# A nanobody on the sheet of a ribonucleotide reductase

The binder covered a patch of beta strands and adjoining loops, where lysines lay among tyrosines and aliphatic side chains. The target was an Alkalibacterium protein annotated as ribonucleoside-diphosphate reductase alpha chain/ribonucleoside-triphosphate reductase, possibly a single domain of it.

Target sequence: MTGVGFKATKKTLRNLTDIRTNTTLLHSEYKPVPVEKRLENTKVVKMENGYAKIYVGDSKEGWVESLAEYLNLLTKVENEDIHTIKISYNSVRPEGERLKTFGGTASGPAPLQEMFAGIDNVLKNKVDPYLDPIETDDKGYGSVRPVHILDIGNLIGANVVVGGKRIF

Starting nanobody: QVQLQESGGGLVQAGGSLRLSCAGSGRTFSKFDMAWFRQAPGKEREFVSSIFSDDGSKVYRDSVKGRFTIARDNAANAVYLQMNSLKPEDTAVYYCAATLEGGTDSYWGQGTQVTVSS

Modelled complex:
């Protein structure tokens, strides 16, 4: 099923780098580290064997960095050899931990896990059967359309902006 | 230092099976993410399968999913690749790779030849 047109409504779609859609996404089992060992900023380790690990930092900035690095792994030409991305949430404070300010408890890593899983589903054509599929070339690159960008944006807004900013 | 030695390659007819082994020495594998790669003549090395040290999760290249199984045996300091329903396009030199959790550098074996005849 090919050739279904899409409606380009924004300059950002015209400037979007093609994105790899065939990369495996894994979420490490959550085993929180002691508070003193938590990363504040996200760390990315790229390995010679073609897999990358994202260690999410325990901060609003860390969560945003993890998303940015995930997208960089899928879009920048220097990362074309990356076939597997594994995300560790072990630095993220667990659900229920009291926040430093009065009146709140932490969400834990679940909102971020849901965001990454949701984005992966969009890229793999697993969202809403009424969406036209992303067509992936023989090198694994697909061109996202406005509907895919909206879906990804909604996932970011629902999980990172609301959860991360309001919970820290 | 980690040294890796692959074995179990050979010539097999299409539809057949082989079990590759990767034996490690120098350091135990329990903290290493282990992977298999393959390289056919004139082609770039490609990922086949991995098994992660932190939770034992496994990844497979789509073309081998359901046919190949990776397994780790920490007591034997070894990783295995069970290859079933082999096809001529699986013909390659198979390499084992080990990367310490959190590290960037990988240790590689010398490779073992797998040849699948039609």
């Amino acid at each position: 099923m090919t050739g279904v047109g899409f409606k380009a409504t924004k300059k950002t779609l015209r400037n979007l780098t093609d994105i790899r859609t065939n990369t495996t996404l894994l979420h490490s089992e959550y085993k929180p580290v002691p508070v003193e060992k938590r990363l504040e900023n996200t760390k990315v380790v790229k390995m010679e064997n073609g897999y990358a690990k994202i260690y999410v930092g325990d901060s609003k900035e860390g969560w945003v960095e993890s998303l940015a690095e995930y997208l960089n792994l899928l879009t920048k030409v220097e990362n074309e050899d990356i076939h597997t991305i594994k995300i560790s949430y072990n630095s993220v404070r667990p659900e229920g931990e009291r926040l430093k300010t009065f009146g709140g408890t932490a969400s834990g890593p679940a909102p971020l896990q849901e965001m990454f899983a949701g984005i992966d589903n969009v890229l793999k054509n697993k969202v809403d059967p009424y969406l036209d599929p992303i067509e992936t070339d023989d090198k694994g690159y697909g061109s996202v359309r406005p509907v895919h960008i909206l879906d990804i944006g909604n996932l970011i807004g629902a999980n990172v902006v609301v959860g991360g900013k309001r919970i820290f | 230092q980690v040294q890796l030695q692959e074995s179990g390659g050979g010539l097999v007819q299409a539809g057949g099976s082989l079990r590759l082994s990767c034996a490690g020495s120098g350091r135990t594998f329990s903290k290493f993410d282990m992977a298999w790669f393959r390289q056919a003549p004139g082609k770039e090395r490609e990922f086949v399968s991995s098994i992660f040290s932190d939770d034992g999760s496994k990844v497979y290249r789509d073309s081998v999913k359901g046919r190949f199984t990776i397994a780790r045996d920490n007591a034997a300091n070894a990783v295995y690749l069970q290859m079933n329903s082999l096809k001529p396009e699986d013909t390659a030199v198979y390499y084992c790779a080990a990367t310490l959790e959190g590290g960037t550098d990988s240790y590689w074996g010398q490779g073992t030849q797998v040849t699948v005849s039609s």

Nothing was measured in a lab: the structures and the verdict on each change were both computed. Numbering runs sequentially along each chain and follows no antibody scheme.

At the start, the binder's CDR2 lay over target Leu26, Tyr51 and Lys86, while CDR1 and CDR3 reached target Lys53. The nanobody's framework leaned on target Asn49 and His83. This was the first working design.

## CDR3 and the lysines of the sheet

With E101G, the binder's predicted hold on the target loosened. Binder Glu101 had formed a salt bridge with target Lys53, and the glycine variant could not be placed reliably. Glycine removes the charge and makes the loop more flexible, either of which may have hurt.

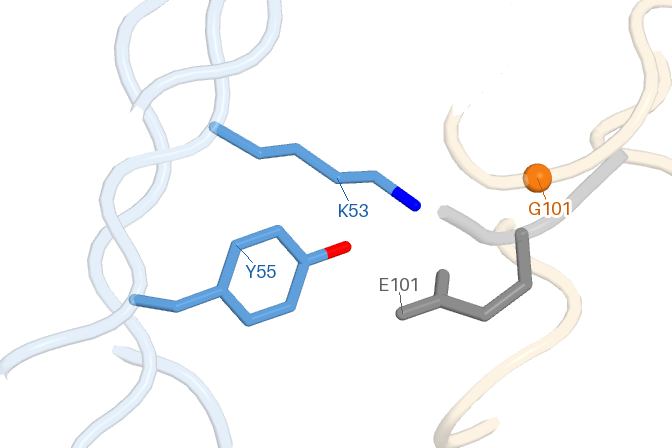
E101G near target Lys53 and Tyr55, with the old side chain in gray, the new one in orange and target residues in blue. In every panel, a dashed line is a polar contact in that particular model; only those that persist from model to model count as bonds in the text.

If E101D+G102N went ahead, the prediction ran, the working design would be the better binder. Aspartate kept the charge that had paired with target Lys53, on a shorter arm. Asparagine added a side chain where binder Gly102 had grazed target Lys43, Val45 and Tyr55. The pose became uncertain, and neither change could be blamed individually.

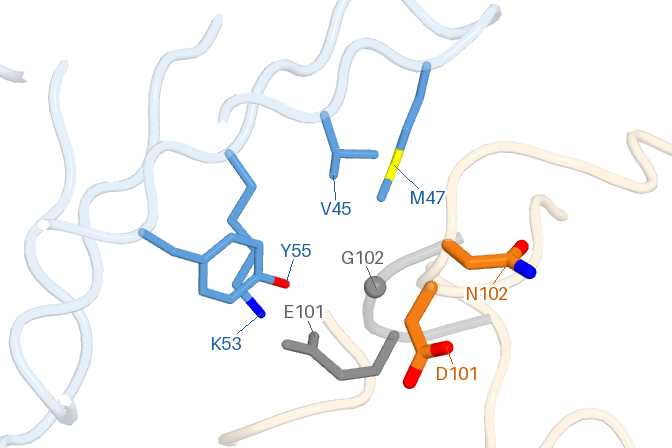
E101D+G102N with target Val45, Met47, Lys53 and Tyr55.

Binding was next assessed for S57T, which was predicted to bind about as strongly as the working design. Binder Ser57 had hydrogen-bonded to target Lys86, whereas threonine only brushed it. That bond seemed dispensable, perhaps because binder Asp54 and Asp55 also engaged the lysine. Serine stayed.

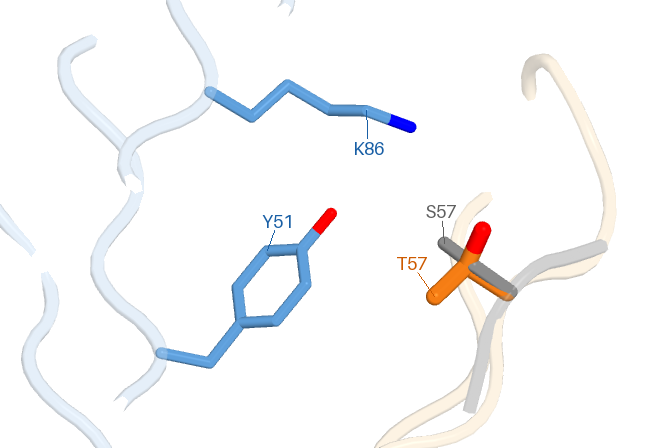
S57T with target Tyr51 and Lys86, the old binder laid onto the new pose.

When T104I was examined, predicted binding was diminished. Binder Thr104 had skimmed the target from Val45 to Glu48, and the larger, nonpolar isoleucine left no dependable pose. Such light contacts did not explain the loss.

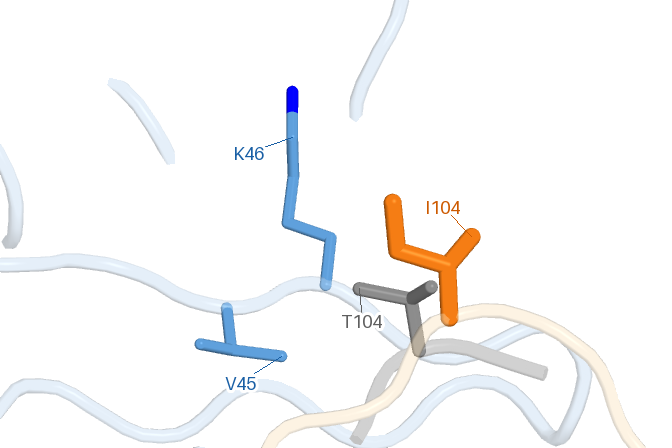
T104I beside target Val45 and Lys46.

The D33N+G103Y+T104P variant was compared with the working design, and its predicted binding was judged better. Binder position 33 gave up a salt bridge with target Lys53, its asparagine just reaching target Tyr51. Binder Tyr103 touched target Val45 and Met47 as lightly as glycine had. Binder Pro104 gained a backbone-to-backbone hydrogen bond with target Glu48.

Elsewhere, binder Ser106 gained a backbone hydrogen bond to target Glu48, and binder Glu101 settled against target Lys53. Binder Asp54 and Asp55 lost hydrogen bonds to target Lys31 and Glu29, respectively. A stiffer CDR3 may have fitted the target's loop better, though no single change could be credited. All three were carried forward.

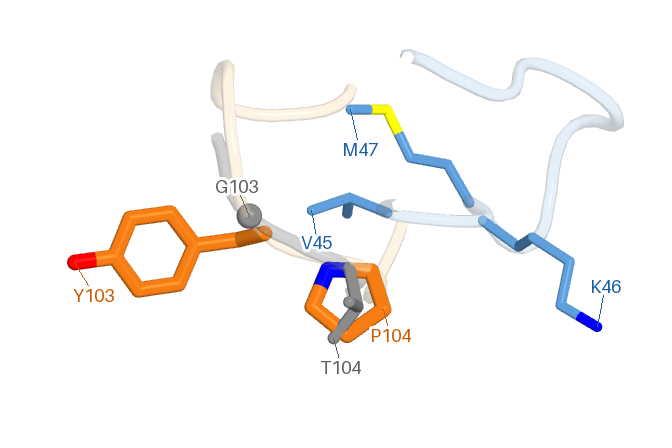
T104P and G103Y with target Val45, Lys46 and Met47.

## CDR2 and the loop at target Glu48

Against the target, V59R+P104R was predicted to perform far worse than the working design. Binder Val59 had rested on target Thr24, and binder Pro104 had made the backbone bond with target Glu48. No trustworthy pose remained. Long, flexible cations may have suited neither the small packing site nor the loop's shape.

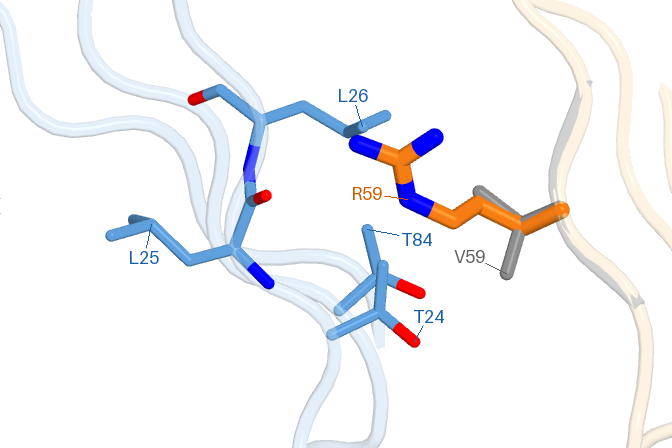
V59R with target Thr24, Leu25, Leu26 and Thr84, the variant laid onto the earlier design's pose.

With D55R+E101Y+G102Y, the modelled hold loosened sharply. Binder Asp55 had paired with target Lys86, while binder Glu101 had paired with target Lys53 and hydrogen-bonded to target Tyr55. The variant, which had no settled pose, reversed the first charge, removed the second and put a ring in place of binder Gly102. Losing acidic partners for both lysines was a plausible cause.

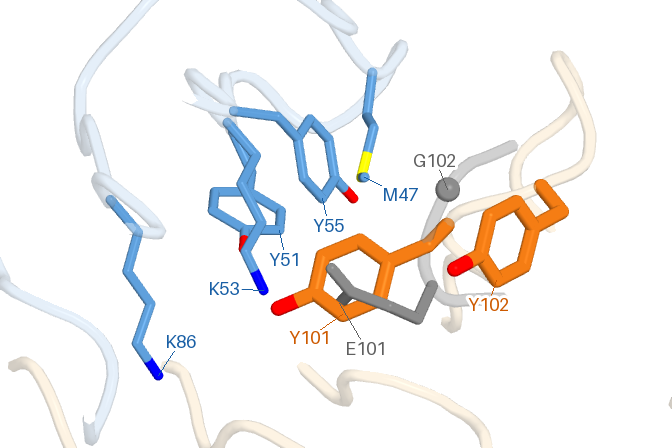
E101Y and G102Y with target Met47, Tyr51, Lys53, Tyr55 and Lys86, the variant laid onto the earlier design's pose.

Were N33L+P104S adopted, the design it replaced would be the better predicted binder. Binder Leu33 pressed against target Tyr51, which asparagine had only grazed, and binder Ser104 kept the backbone bond with target Glu48. Binder Trp108, however, lost its contact with target Asn49. The backbone bond therefore did not require proline, and keeping it was not enough. Serine may have relaxed the loop, but leucine could equally have been responsible.

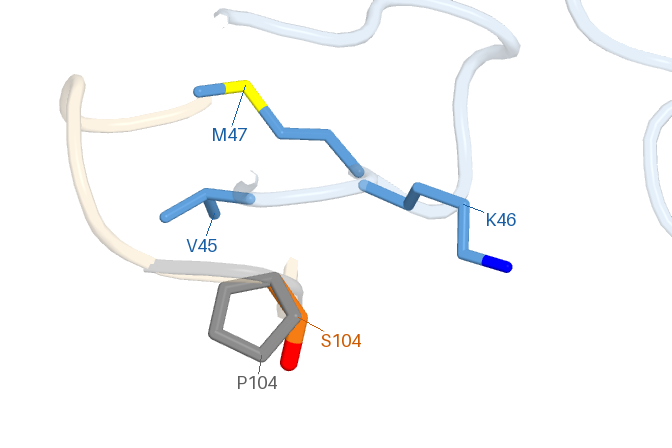
P104S beside target Val45, Lys46 and Met47.

Binding was assessed for G102V+D105E+S106V, and it was expected to bind far less strongly than the working design. Binder Gly102 had lain lightly on target Val45, Met47 and Tyr55. Binder Asp105 had sat close to the like charge of target Glu48, to which binder Ser106 made a backbone bond. Glutamate preserved the repelling charge, and the branched valines may have distorted the loop, but the pose was too uncertain to tell.

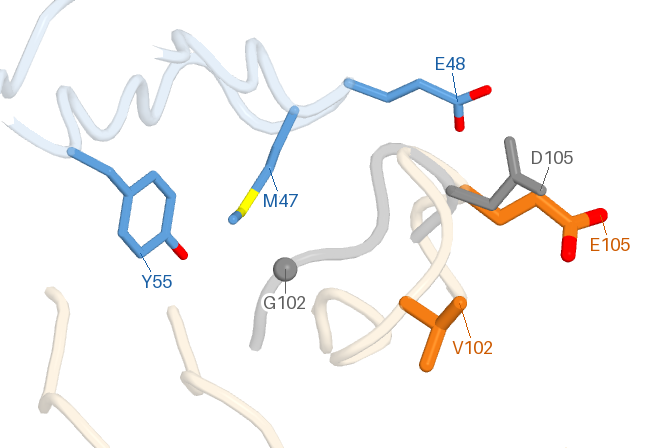
G102V and D105E with target Met47, Glu48 and Tyr55, the variant laid onto the earlier design's pose.

On examination of V59N+G102W, predicted binding was greatly diminished, with no reliable placement. A polar amide replaced the binder valine that had lain against target Thr24. The largest side chain replaced the glycine next to target Met47 and Tyr55. Lost nonpolar packing and crowding were both possible causes.

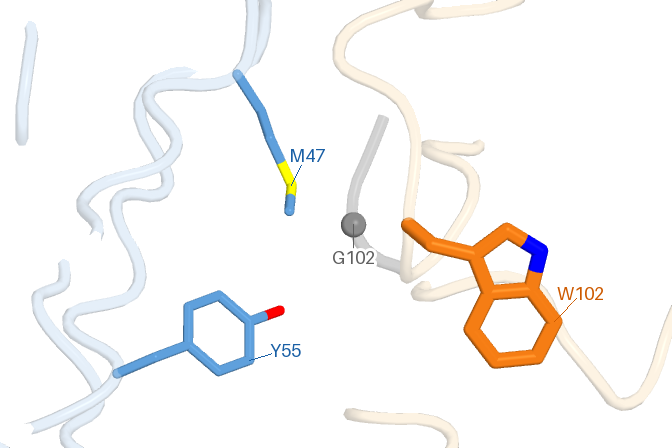
G102W with target Met47 and Tyr55, the variant laid onto the earlier design's pose.

## The CDR loops around target Lys53 and Lys86

The A35P+S57V+D105N variant was set against the working design, and its predicted binding was judged far worse. Binder Ala35 had just touched target Asn49. Valine at binder position 57 could not repeat serine's hydrogen bond to target Lys86, while asparagine at 105 removed the charge near target Glu48. No convincing pose emerged. Since S57T had lost the same bond without a predicted cost, a proline within one of the nanobody's strands was a reasonable suspect.

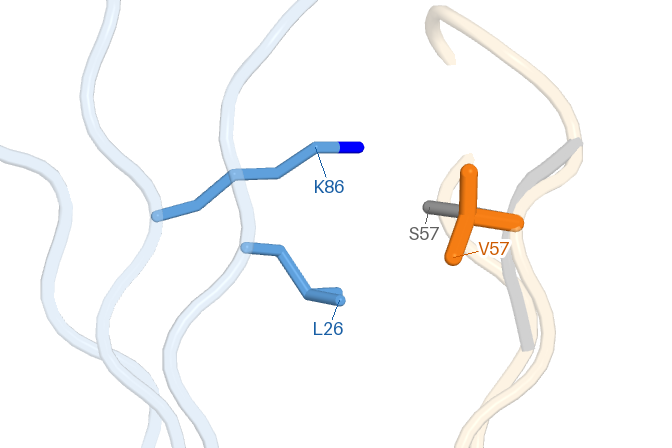
S57V with target Leu26 and Lys86, the variant laid onto the earlier design's pose.

Against the target, E101Y+G102N performed far worse than the working design in the prediction. Tyrosine could not replace binder Glu101's salt bridge with target Lys53, and asparagine added bulk near target Val45, Met47 and Tyr55. The pose was again unresolved. As with E101G, the missing acid offered a likely explanation.

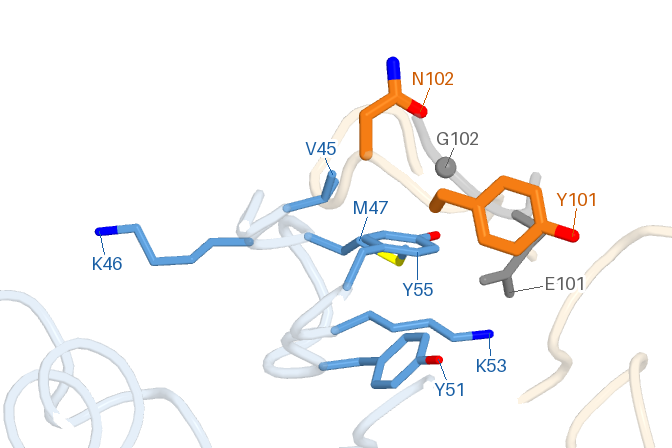
E101Y+G102N with target Val45, Lys46, Met47, Tyr51, Lys53 and Tyr55, the variant laid onto the earlier design's pose.

With N33D+Y103G+D105G, the computed hold loosened greatly. This restored the starting residues at binder positions 33 and 103 and removed the acid near target Glu48. Asn33 and Tyr103 had made only faint contacts, and the variant had no firm pose, so contacts explained little. The extra glycines may have left CDR3 too mobile despite its proline.

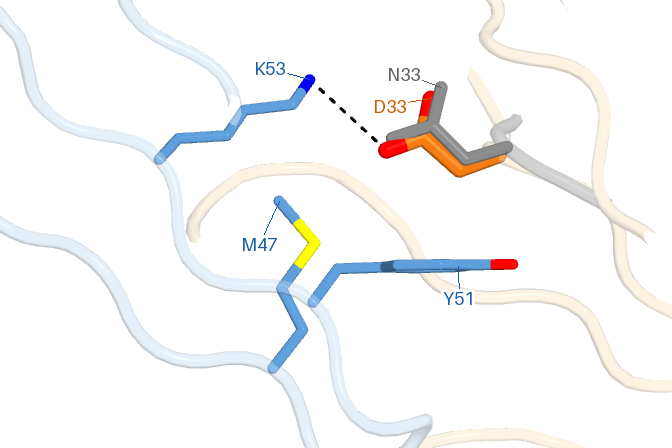
N33D with target Met47, Tyr51 and Lys53.

If S57D+G102N+Y103L went ahead, the working design was expected to be much the better binder. Aspartate at binder position 57 might have paired with target Lys86, as serine had by hydrogen bonding, but it added charge beside binder Asp54 and Asp55. The other changes replaced binder residues that had only skimmed target Val45 and Met47. Without a credible pose, the cause stayed open.

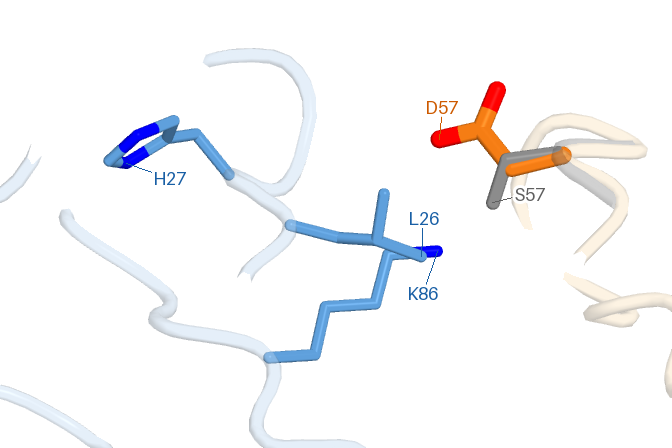
S57D with target Leu26, His27 and Lys86, the variant laid onto the earlier design's pose.

## CDR3 between target Lys43 and Tyr55

Binding was assessed for E101W+P104L+D105R, which was predicted to bind far less strongly than the working design. Arginine offered an opposite charge to target Glu48. However, tryptophan removed the binder's acid at target Lys53, and leucine replaced the proline whose backbone had bonded to target Glu48. Those losses may have outweighed any attraction, and the binder could not be positioned with confidence.

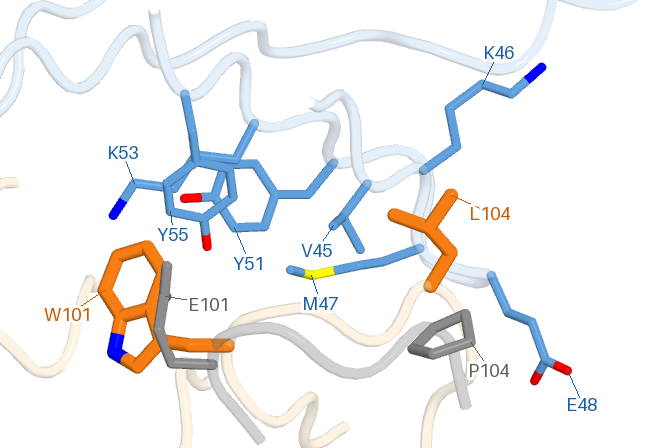
E101W and P104L with target Val45, Lys46, Met47, Glu48, Tyr51, Lys53 and Tyr55, the variant laid onto the earlier design's pose.

When E101D was examined alone, predicted binding was greatly enhanced. Binder Asp101 kept both the salt bridge and the packing with target Lys53, but dropped glutamate's hydrogen bond to target Tyr55. The backbone of binder Gly102 bonded to that tyrosine instead, and binder Ser106 gained hydrogen bonds to the backbone of target Glu48 and Asn49. The shorter acid apparently let the loop sit closer while keeping its charge pair. It joined the working design.

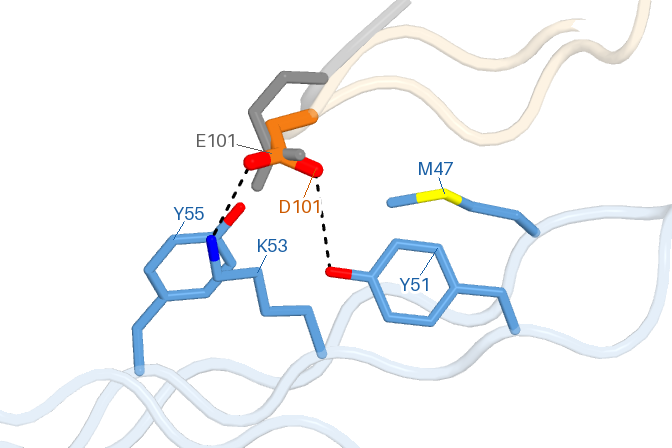
E101D with target Met47, Tyr51, Lys53 and Tyr55.

The G102N+D105K variant was weighed against this new working design, and its predicted binding was judged better. Binder Asn102 kept the backbone bond to target Tyr55, lay against that residue and added hydrogen bonds to it and to target Lys43. Binder Lys105 only grazed target Glu48, but the like-charge pairing was gone. Either change could have helped, and both were kept.

E101D+G102N had fared worse in the starting design, yet both residues were now in place. Their value probably depended on the surrounding changes at binder positions 33, 103, 104 and 105.

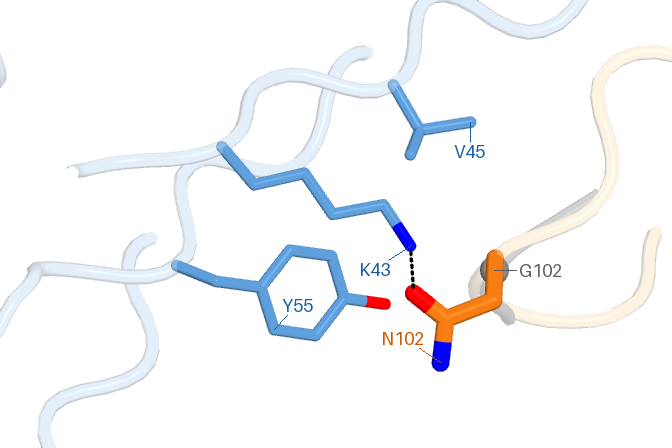
G102N with target Lys43, Val45 and Tyr55.

Against the target, T99M+N102V was predicted to perform far worse than the working design. Binder Thr99 had rested on target Met47, whereas methionine lay against target Asn49. Binder Val102 lost asparagine's hydrogen bonds and merely brushed target Val45, Met47 and Tyr55. Binder Ser106 also lost its bond to the backbone of target Asn49. The loss of polar contacts probably mattered, though methionine may have shifted the loop too.

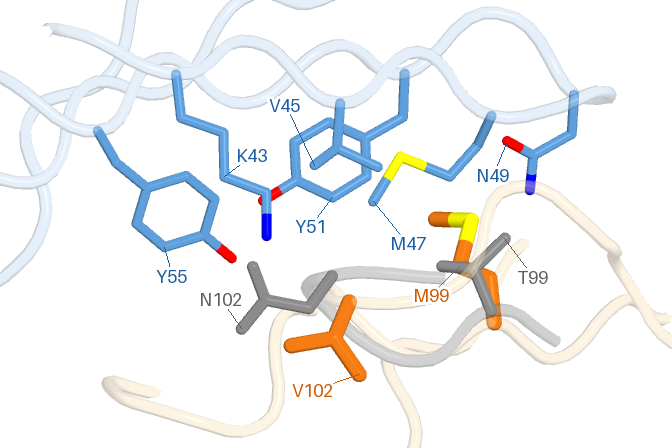
N102V and T99M with target Lys43, Val45, Met47, Asn49, Tyr51 and Tyr55.

## The interface as a whole

The best design carried D33N+E101D+G102N+G103Y+T104P+D105K. It was predicted to bind far better than the start, with a confidently modelled interface.

Final nanobody: QVQLQESGGGLVQAGGSLRLSCAGSGRTFSKFNMAWFRQAPGKEREFVSSIFSDDGSKVYRDSVKGRFTIARDNAANAVYLQMNSLKPEDTAVYYCAATLDNYPKSYWGQGTQVTVSS

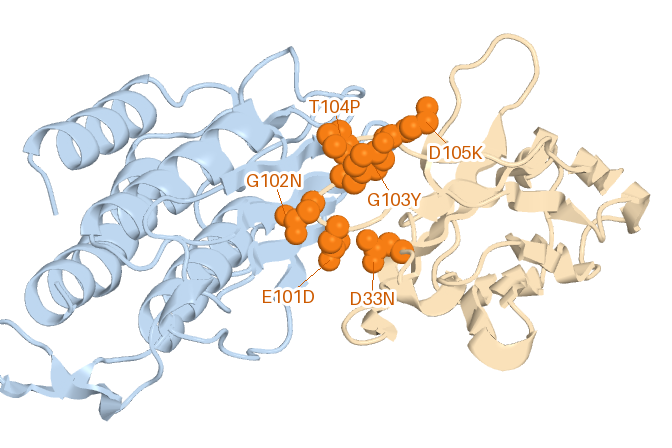
The whole final complex, with the target in pale blue, the binder in pale orange and the side chains that differ from the start as orange spheres.

The predictions favored acids facing the target's Lys53 and Lys86. The clearest preference was for the short aspartate at binder position 101 of the reshaped CDR3, where it paired with target Lys53 and hydrogen-bonded to target Tyr51. In the final model, binder Asp54 reached both lysines, while binder Asp55 and Ser57 also engaged target Lys86. Threonine was tolerated at position 57.

Next to that acid, the favored loop had a small polar side chain, binder Asn102, bonding to target Lys43 and Tyr55. It continued through binder Tyr103, Pro104 and a nonacidic residue at 105, with Pro104 and Ser106 bonding to the target loop at Glu48 and Asn49. Around these contacts, binder Phe52 and Val59 covered target Leu26, and binder Thr99 met target Met47. The framework aromatics Phe37, Phe47 and Trp108 together covered target Asn49 and His83. Most of this packing was never varied on its own.

The predictions disfavored every variant that removed the acid at binder position 101, put valine or an aromatic at 102, or replaced Val59 or Pro104. Most of those variants held several changes, so the warnings apply most firmly to the combinations tried.